Recognition of a HigA antidote protein by a nanobody

The surface covered by the nanobody was mostly helical, with a patch of leucine, phenylalanine and methionine side chains bordered by glutamate and arginine. A short loop lay beside the patch, and an extended segment near the N-terminus completed the site. It belonged to the HigA-family addiction module antidote protein of Synechococcus lacustris.

Target sequence: MLLDAAGCLNDRSTTVITSRPPISPGEVLKEEFLDPLGINTYRLCKDTGLRATQVGEIIRGKRAITDETDALLCRYLGLSRGFWRRMQVGYDSRRKDRDLQRLEARVIPFKELLQQECQASERAGC

Starting nanobody: QVQLVESGGGLVQAGGSLRLSCAASGSIDDIANMGWYRQAPGKQRELVAAIIGEIFEKYADSVKGRFTISRDNAKNTVYLQMNSLKPGDTAVYYCNLKGLPYYEYVEYWGQGTQVTVSS

The predicted pose of the binder on its target:
Amino acid sequence: MLLDAAGCLNDRSTTVITSRPPISPGEVLKEEFLDPLGINTYRLCKDTGLRATQVGEIIRGKRAITDETDALLCRYLGLSRGFWRRMQVGYDSRRKDRDLQRLEARVIPFKELLQQECQASERAGC
Amino acid sequence: QVQLVESGGGLVQAGGSLRLSCAASGSIDDIANMGWYRQAPGKQRELVAAIIGEIFEKYADSVKGRFTISRDNAKNTVYLQMNSLKPGDTAVYYCNLKGLPYYEYVEYWGQGTQVTVSS
């Protein structure tokens, strides 16, 4: 039996699809790793070799995390290679969703093209 | 999708020990942060212990030296060993995981397990 707010239920164990604005990888880096670990930007740069302007732009959401930066951050923070890159891909995709939907409309799915070809062949009375 | 299942709570005498377990079910690409929170009646939920990244542990001051967080990556399970328990540790304990199951950073909570420490 799950408890809710009346019975203190409910940090339920289920995943909830969120409609909130996307959180940048830089925001996650700062809020979920650097701040809790007490790592300021100076130390991050010193320990990883990343440049201060680069780190600052990433945290502000102004610069994408590249494969090189991902590798350094993952090794430094004990994460699997690609963690930040995958998050960056998701972030960029969600920000561009309207533009991507517009691009998708230009393309007819191959399955539909095959169905059209099949129907045309049947109509021709082969 | 990830579901968290906590176990190991119960009633214990002051000075005793309990070990909480939180097993993640389902597929997750990367579990980045794992933690235990607790909430006593009438109080806000507070952090007890966390593993940030692979091996960085953080503890609330009130539990340092008494509680130990650990993980078993093969089982996607996080543990909280609670020693020298005090009545003030009485609360519902919640498992929290944050990770990247697809291409989105998300947070998961368990249902909670009651820990009651009698004097």

Residues are numbered sequentially along each chain, without an antibody numbering scheme. At the start, the nanobody's CDR2 lay against target F33, P36, L37, L77 and G78, while CDR1 and CDR3 shared the region around target E32, F83 and R86.

Nothing was measured in a laboratory: every structure and every outcome was a computed prediction. Each variant was made from the best design so far, called the parent, and compared with it. Mutations always refer to the nanobody.

Variant 1. N33->S/Y103->G outperformed the starting design in silico and became the parent. In CDR1, N33 had hydrogen-bonded to the backbone of target E32 and rested on target F33, whereas serine made no lasting contact. In CDR3, Y103 had lain against target R86 and V89, its backbone bonded to target R94, and glycine only grazed that helix. Nanobody A32 moved from target F83 to F33, and nanobody Y105 exchanged target F83 and M87 for I23 and a hydrogen bond to E32. Smaller residues may have let the loops settle better, but neither mutation was tested alone.

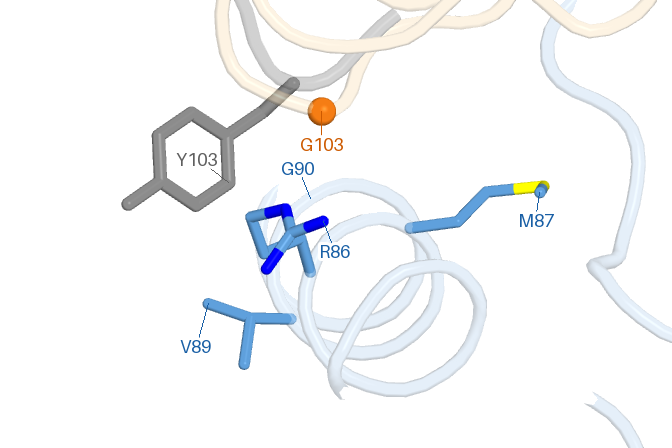
Y103->G beside target R86, M87, V89 and G90, with the old side chain in gray, the new residue in orange and the target in blue. Throughout, dashed lines are the polar contacts of just the one model drawn; the discussion ignores those that don't recur across predictions.

Variant 2. E54->D underperformed the parent by a wide margin. This CDR2 glutamate had only brushed target G78 and S80. Aspartate, equally charged but one methylene shorter, sat against target G78 with a hydrogen bond between the backbones. The nanobody shifted, however, and its Y105 lost the bond to target E32, suggesting that a local gain came at the expense of the wider fit.

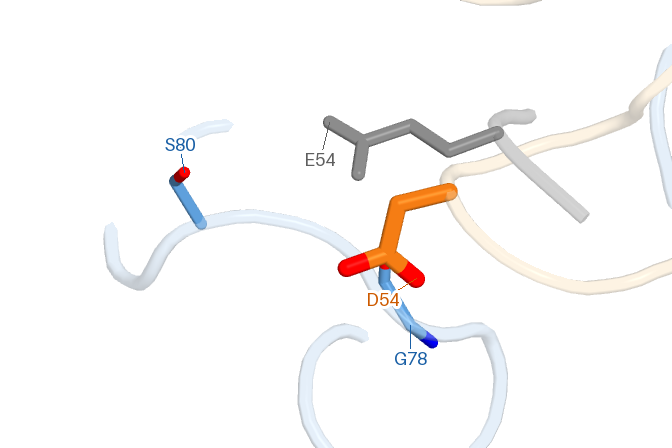
E54->D beside target G78 and S80.

Variant 3. F56->Y/V106->L underperformed in silico. In CDR2, tyrosine kept the phenylalanine's contacts with target L37 and L77 and added a hydrogen bond to the backbone of target Y76. In CDR3, valine had skimmed target I17, while leucine lay against target S19. Nanobody E107 and Q111 also gained hydrogen bonds to target T18 and T14, respectively. These added contacts did not explain the decline.

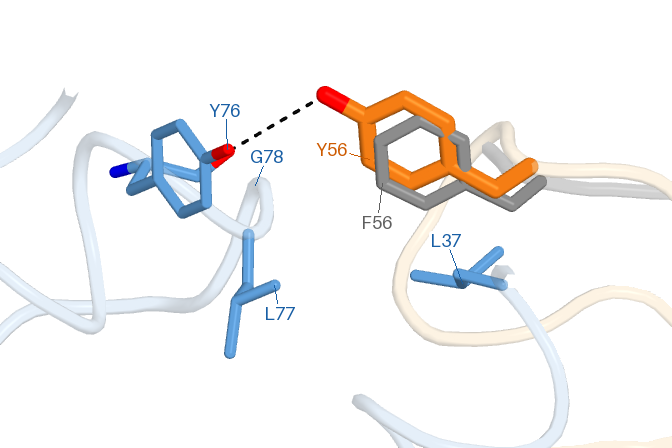
F56->Y among target L37, Y76, L77 and G78.

Variant 4. With G53->N/K58->Q, both in CDR2, the design heavily underperformed. Glycine had lightly touched target F33 and L79; asparagine pressed on L79 and bonded to the backbone of target L77. Glutamine gave up the lysine's packing and hydrogen bond at target P36. As the nanobody moved, its F56 left target L77, and its Y105 gained target M87 but lost I23 and the bond to E32. Either crowding at position 53 or loss of the lysine could have been responsible.

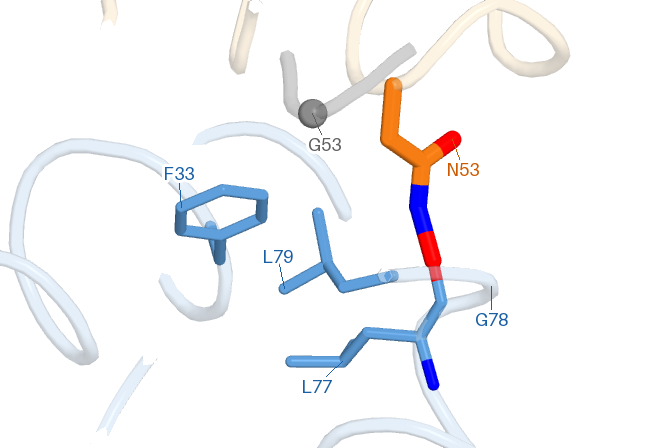
G53->N near target F33, L77, G78 and L79.

Variant 5. Y105->L outperformed the parent in silico and was carried forward with the first two mutations. The CDR3 tyrosine had contacted target I23, V28 and E32 and hydrogen-bonded to the last. Leucine kept only the packing against I23 and E32, while the backbone of nanobody Y102 gained a hydrogen bond to target R94. A compact aliphatic side chain may have suited this partly nonpolar spot and allowed CDR3 to lie better along the target.

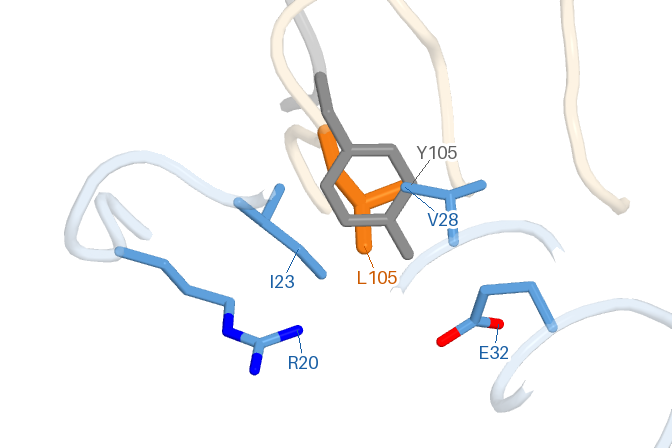
Y105->L among target R20, I23, V28 and E32.

Variant 6. E54->D, now on the parent carrying L105, underperformed severely. Glutamate had grazed target G78, L79 and S80, and aspartate grazed only the first two. The nanobody again changed position, although so small a difference in contacts offered little explanation for the size of the loss.

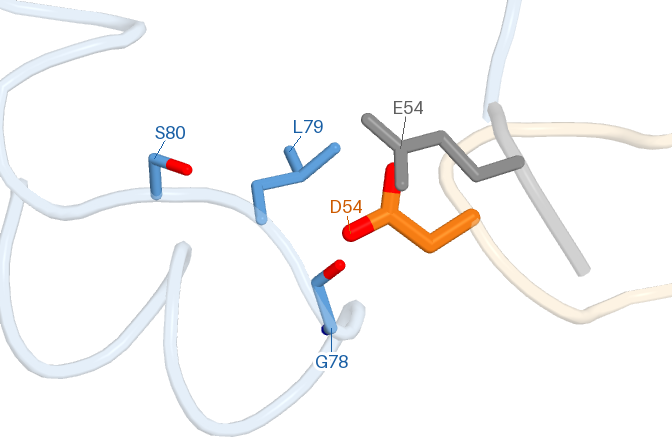
E54->D beside target G78, L79 and S80.

Variant 7. The pair E54->D/F56->G greatly underperformed the parent. Aspartate drew close to target G78 and bonded to it backbone to backbone, while glycine removed the ring that had covered target L37 and L77. In the shifted complex, CDR3 lost both the bond from its Y102 to target R94 and the contact of its L105 with target I23. Changes in one loop thus appeared to reach across the interface.

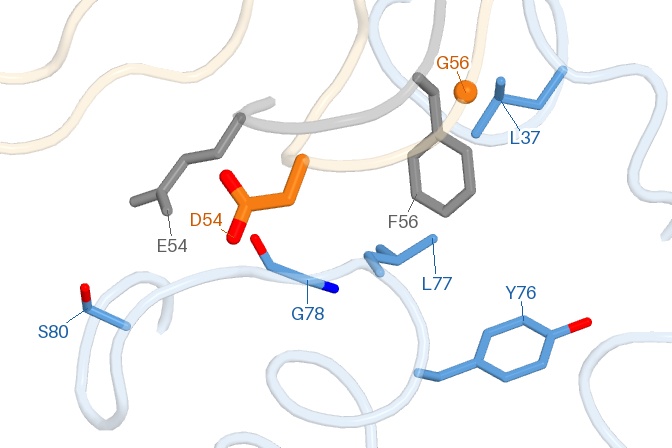
E54->D/F56->G with target L37, Y76, L77, G78 and S80.

Variant 8. On its own, F56->G underperformed by a large margin. Packing against target L37 and L77 dwindled to a faint touch on L37, and a new backbone hydrogen bond between nanobody E54 and target G78 did not compensate. Because the nanobody stayed in place, the likeliest cause was the loss of hydrophobic cover over the two leucines.

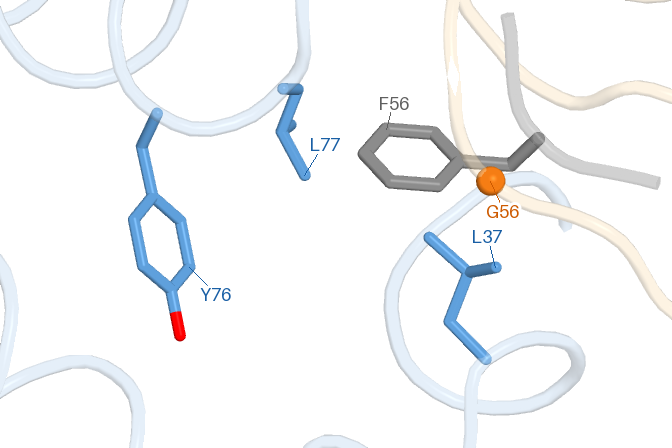
F56->G opposite target L37, Y76 and L77.

Variant 9. I55->S/F56->G underperformed the parent. Serine lost the isoleucine's light contact with target L77 and G78, and glycine again left the target leucines largely uncovered. The nanobody shifted: its E54 bonded to target G78, its L105 moved from target I23 to V28, and its Y102 lost the bond to target R94. The contacts did not show why the decline was milder than with F56->G alone.

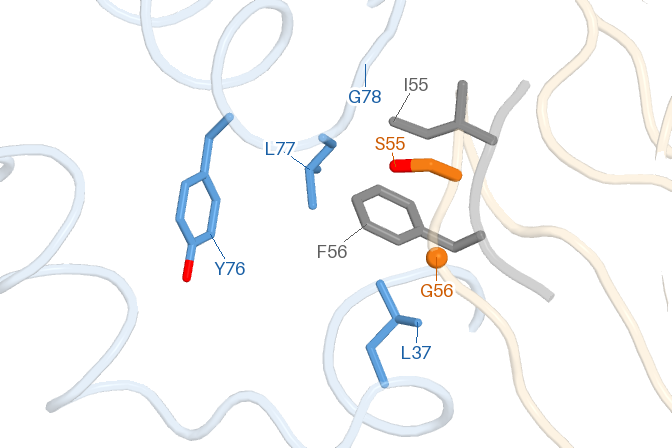
I55->S/F56->G near target L37, Y76, L77 and G78.

Variant 10. G99->M performed on a par with the parent and was not kept. Neither residue at this CDR3 position made a stable contact with the target, though neighboring nanobody L100 gained one with target V28. The added bulk seemed to be tolerated without contributing to recognition.

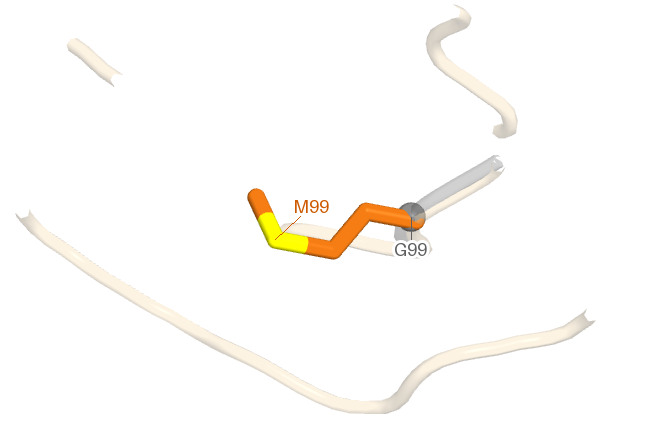
G99->M, with no target residue near enough to be drawn.

Variant 11. E54->D/V106->A strongly underperformed in silico. Aspartate replaced a loose approach to target G78 with packing and a backbone hydrogen bond, and alanine lost the valine's light touch on target I17 and T18. In the displaced nanobody, E104 gained a salt bridge to target R94, but Y102 lost its bond to that arginine and L105 left target I23. Judging from variant 6, the aspartate could have sufficed for the loss.

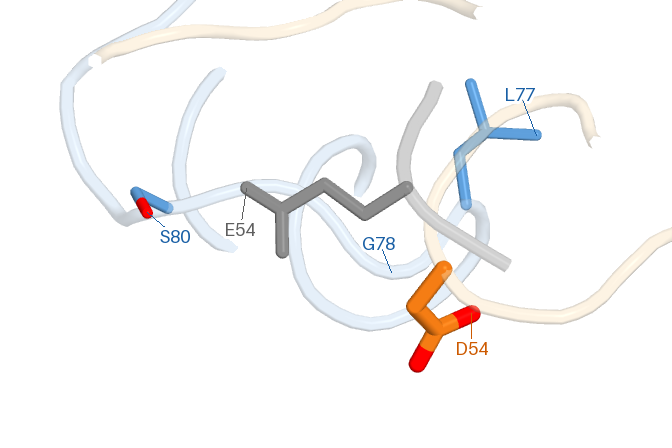
E54->D near target L77, G78 and S80.

Variant 12. The single mutation K98->Q underperformed. This CDR3 lysine had formed a salt bridge with target E32, whereas glutamine merely brushed target R20 and E32. With no other contact changes, the result pointed to the value of a positive charge opposite the glutamate, which a neutral amide could not supply.

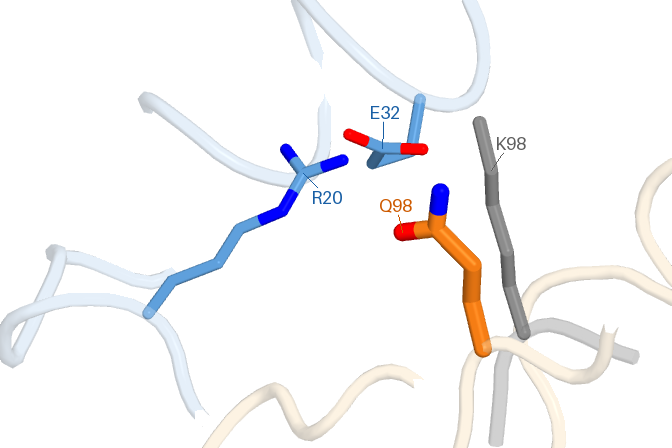
K98->Q facing target R20 and E32.

Variant 13. I55->F underperformed the parent by far. Isoleucine had skimmed target L77 and G78, while phenylalanine rested directly on G78. The nanobody moved, and its L105 lost target I23. The ring may have been too bulky to sit beside this target loop without displacing the rest of the binder.

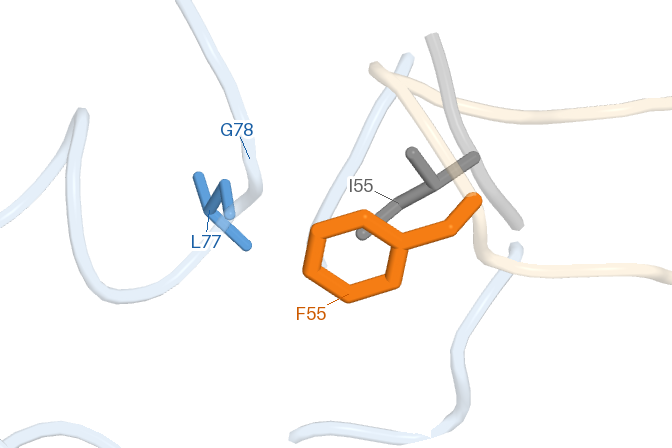
I55->F beside target L77 and G78.

Variant 14. Carrying E54->D/E57->L, the design underperformed sharply. Position 57 in CDR2 had no persistent target contact before or after. Aspartate settled against target G78, which glutamate had only grazed, and the nanobody shifted, parting its L105 from target I23. The pattern resembled earlier aspartate variants, with no sign of rescue by the new leucine.

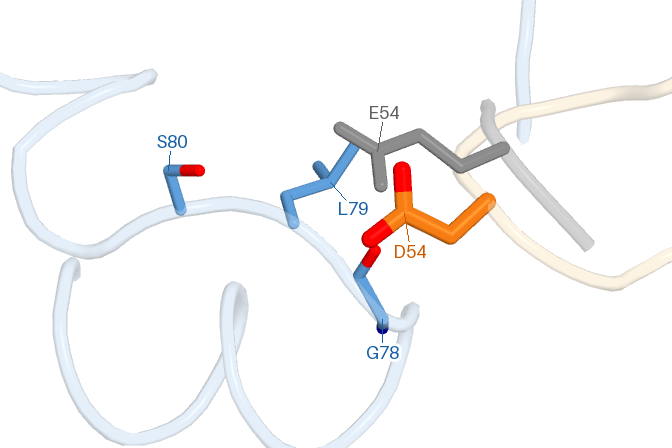
E54->D alongside target G78, L79 and S80.

Variant 15. I55->V/G103->S underperformed in silico. Valine kept the light contacts with target L77 and G78. In this parent, the backbone of G103 hydrogen-bonded to target R94; serine traded that bond for packing on target G90 and Y91 and a bond to the Y91 backbone. Nanobody L100 and Y102 gained contacts with target V28 and G90, respectively, and nanobody E104 formed a salt bridge with target R94. Glycine may have allowed a better loop conformation, but its effect could not be separated from the change at position 55.

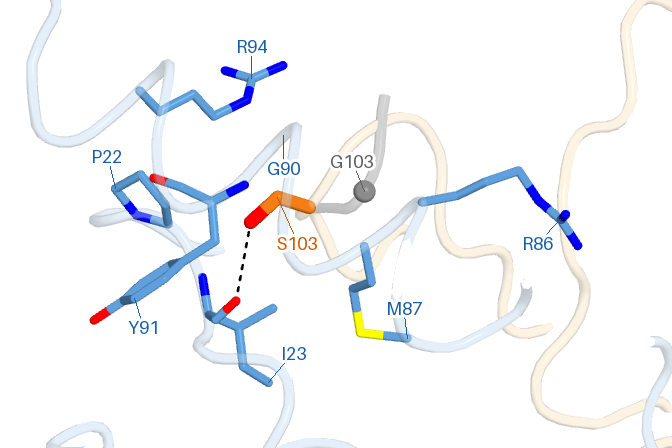
G103->S with nearby target residues, including M87, G90, Y91 and R94.

Variant 16. F56->G/Y102->D underperformed by a wide margin. The ring over target L37 and L77 was gone, and aspartate kept only a faint contact with target R94 in place of the tyrosine's backbone hydrogen bond. The nanobody shifted, with its E54 bonding to target G78. Removing F56 had already been as costly alone, so the share due to position 102 was unclear.

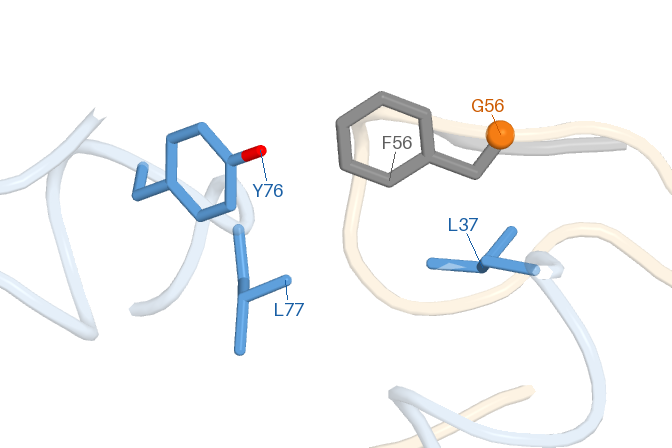
F56->G near target L37, Y76 and L77.

Variant 17. Y102->F roughly matched the parent, which was retained. Phenylalanine preserved the backbone hydrogen bond to target R94 and added packing against target G90 and S93. The tyrosine hydroxyl therefore appeared dispensable, and the extra packing brought no evident benefit.

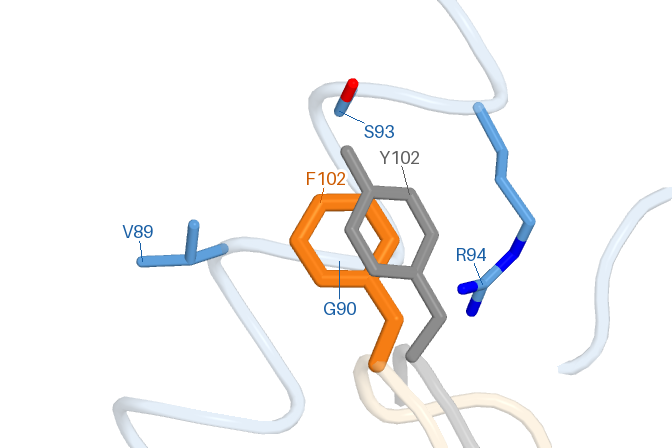
Y102->F beside target V89, G90, S93 and R94.

Variant 18. Together, E54->D/Y102->D underperformed the parent. D54 grazed target G78 and L79 but no longer S80, while D102 lost the backbone bond to target R94 and only brushed it and G90. The nanobody shifted, and its Y108 gained contact with target T14. Why this pair cost less than E54->D alone was not apparent from the contacts.

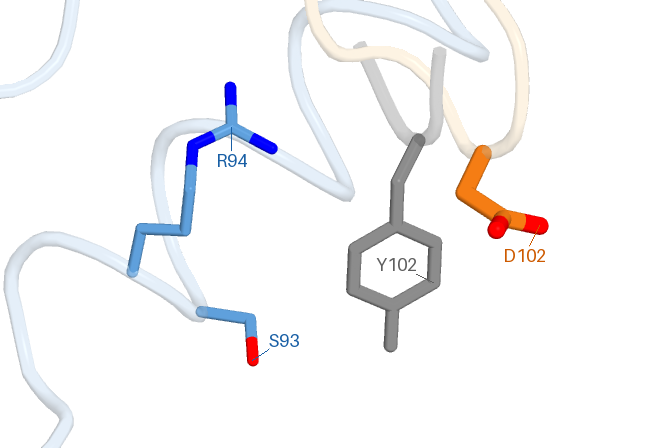
Y102->D near target S93 and R94.

The best design was variant 5, carrying N33->S/Y103->G/Y105->L. It far outperformed the starting nanobody in silico, and its interface was predicted with confidence.

Final nanobody: QVQLVESGGGLVQAGGSLRLSCAASGSIDDIASMGWYRQAPGKQRELVAAIIGEIFEKYADSVKGRFTISRDNAKNTVYLQMNSLKPGDTAVYYCNLKGLPYGELVEYWGQGTQVTVSS

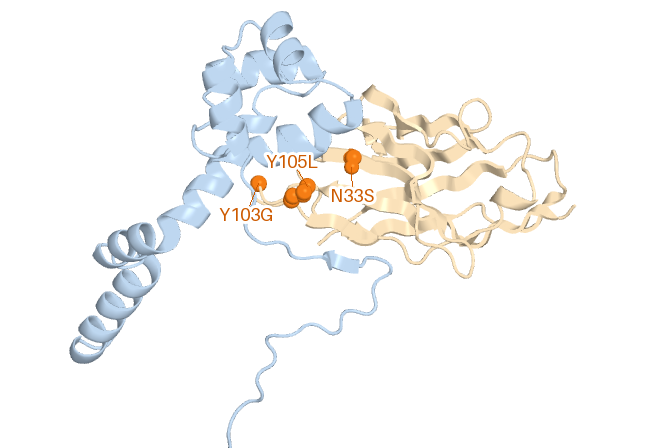
The final complex, with the target in pale blue, the nanobody in pale orange and the side chains that differ from the start as orange spheres.

Against this target, the predictions favored hydrophobic cover of the helical patch, flanked by paired charges. Nanobody F56 covered target L37 and L77, and nanobody K98 paired with target E32; single mutations supported both the ring and the positive charge. Other contacts were modelled but never tested by mutation: nanobody I52 on target F33, P36 and L37, nanobody L100 on target F83 and M87, and nanobody D30 paired with target R86. Nanobody E107, W109 and Q111 also made backbone hydrogen bonds along target T18, V16 and T14.

The predictions further favored leucine over tyrosine at nanobody position 105, and serine at 33 together with glycine at 103. Either tyrosine or phenylalanine served at 102, where the backbone bonded to target R94. They disfavored removing the ring at 56, neutralizing 98, shortening E54 to aspartate and enlarging I55 to phenylalanine. Closer contact between CDR2 and target G78 repeatedly accompanied poorer outcomes, so the favored binder approached that loop lightly and kept its seat on the helices.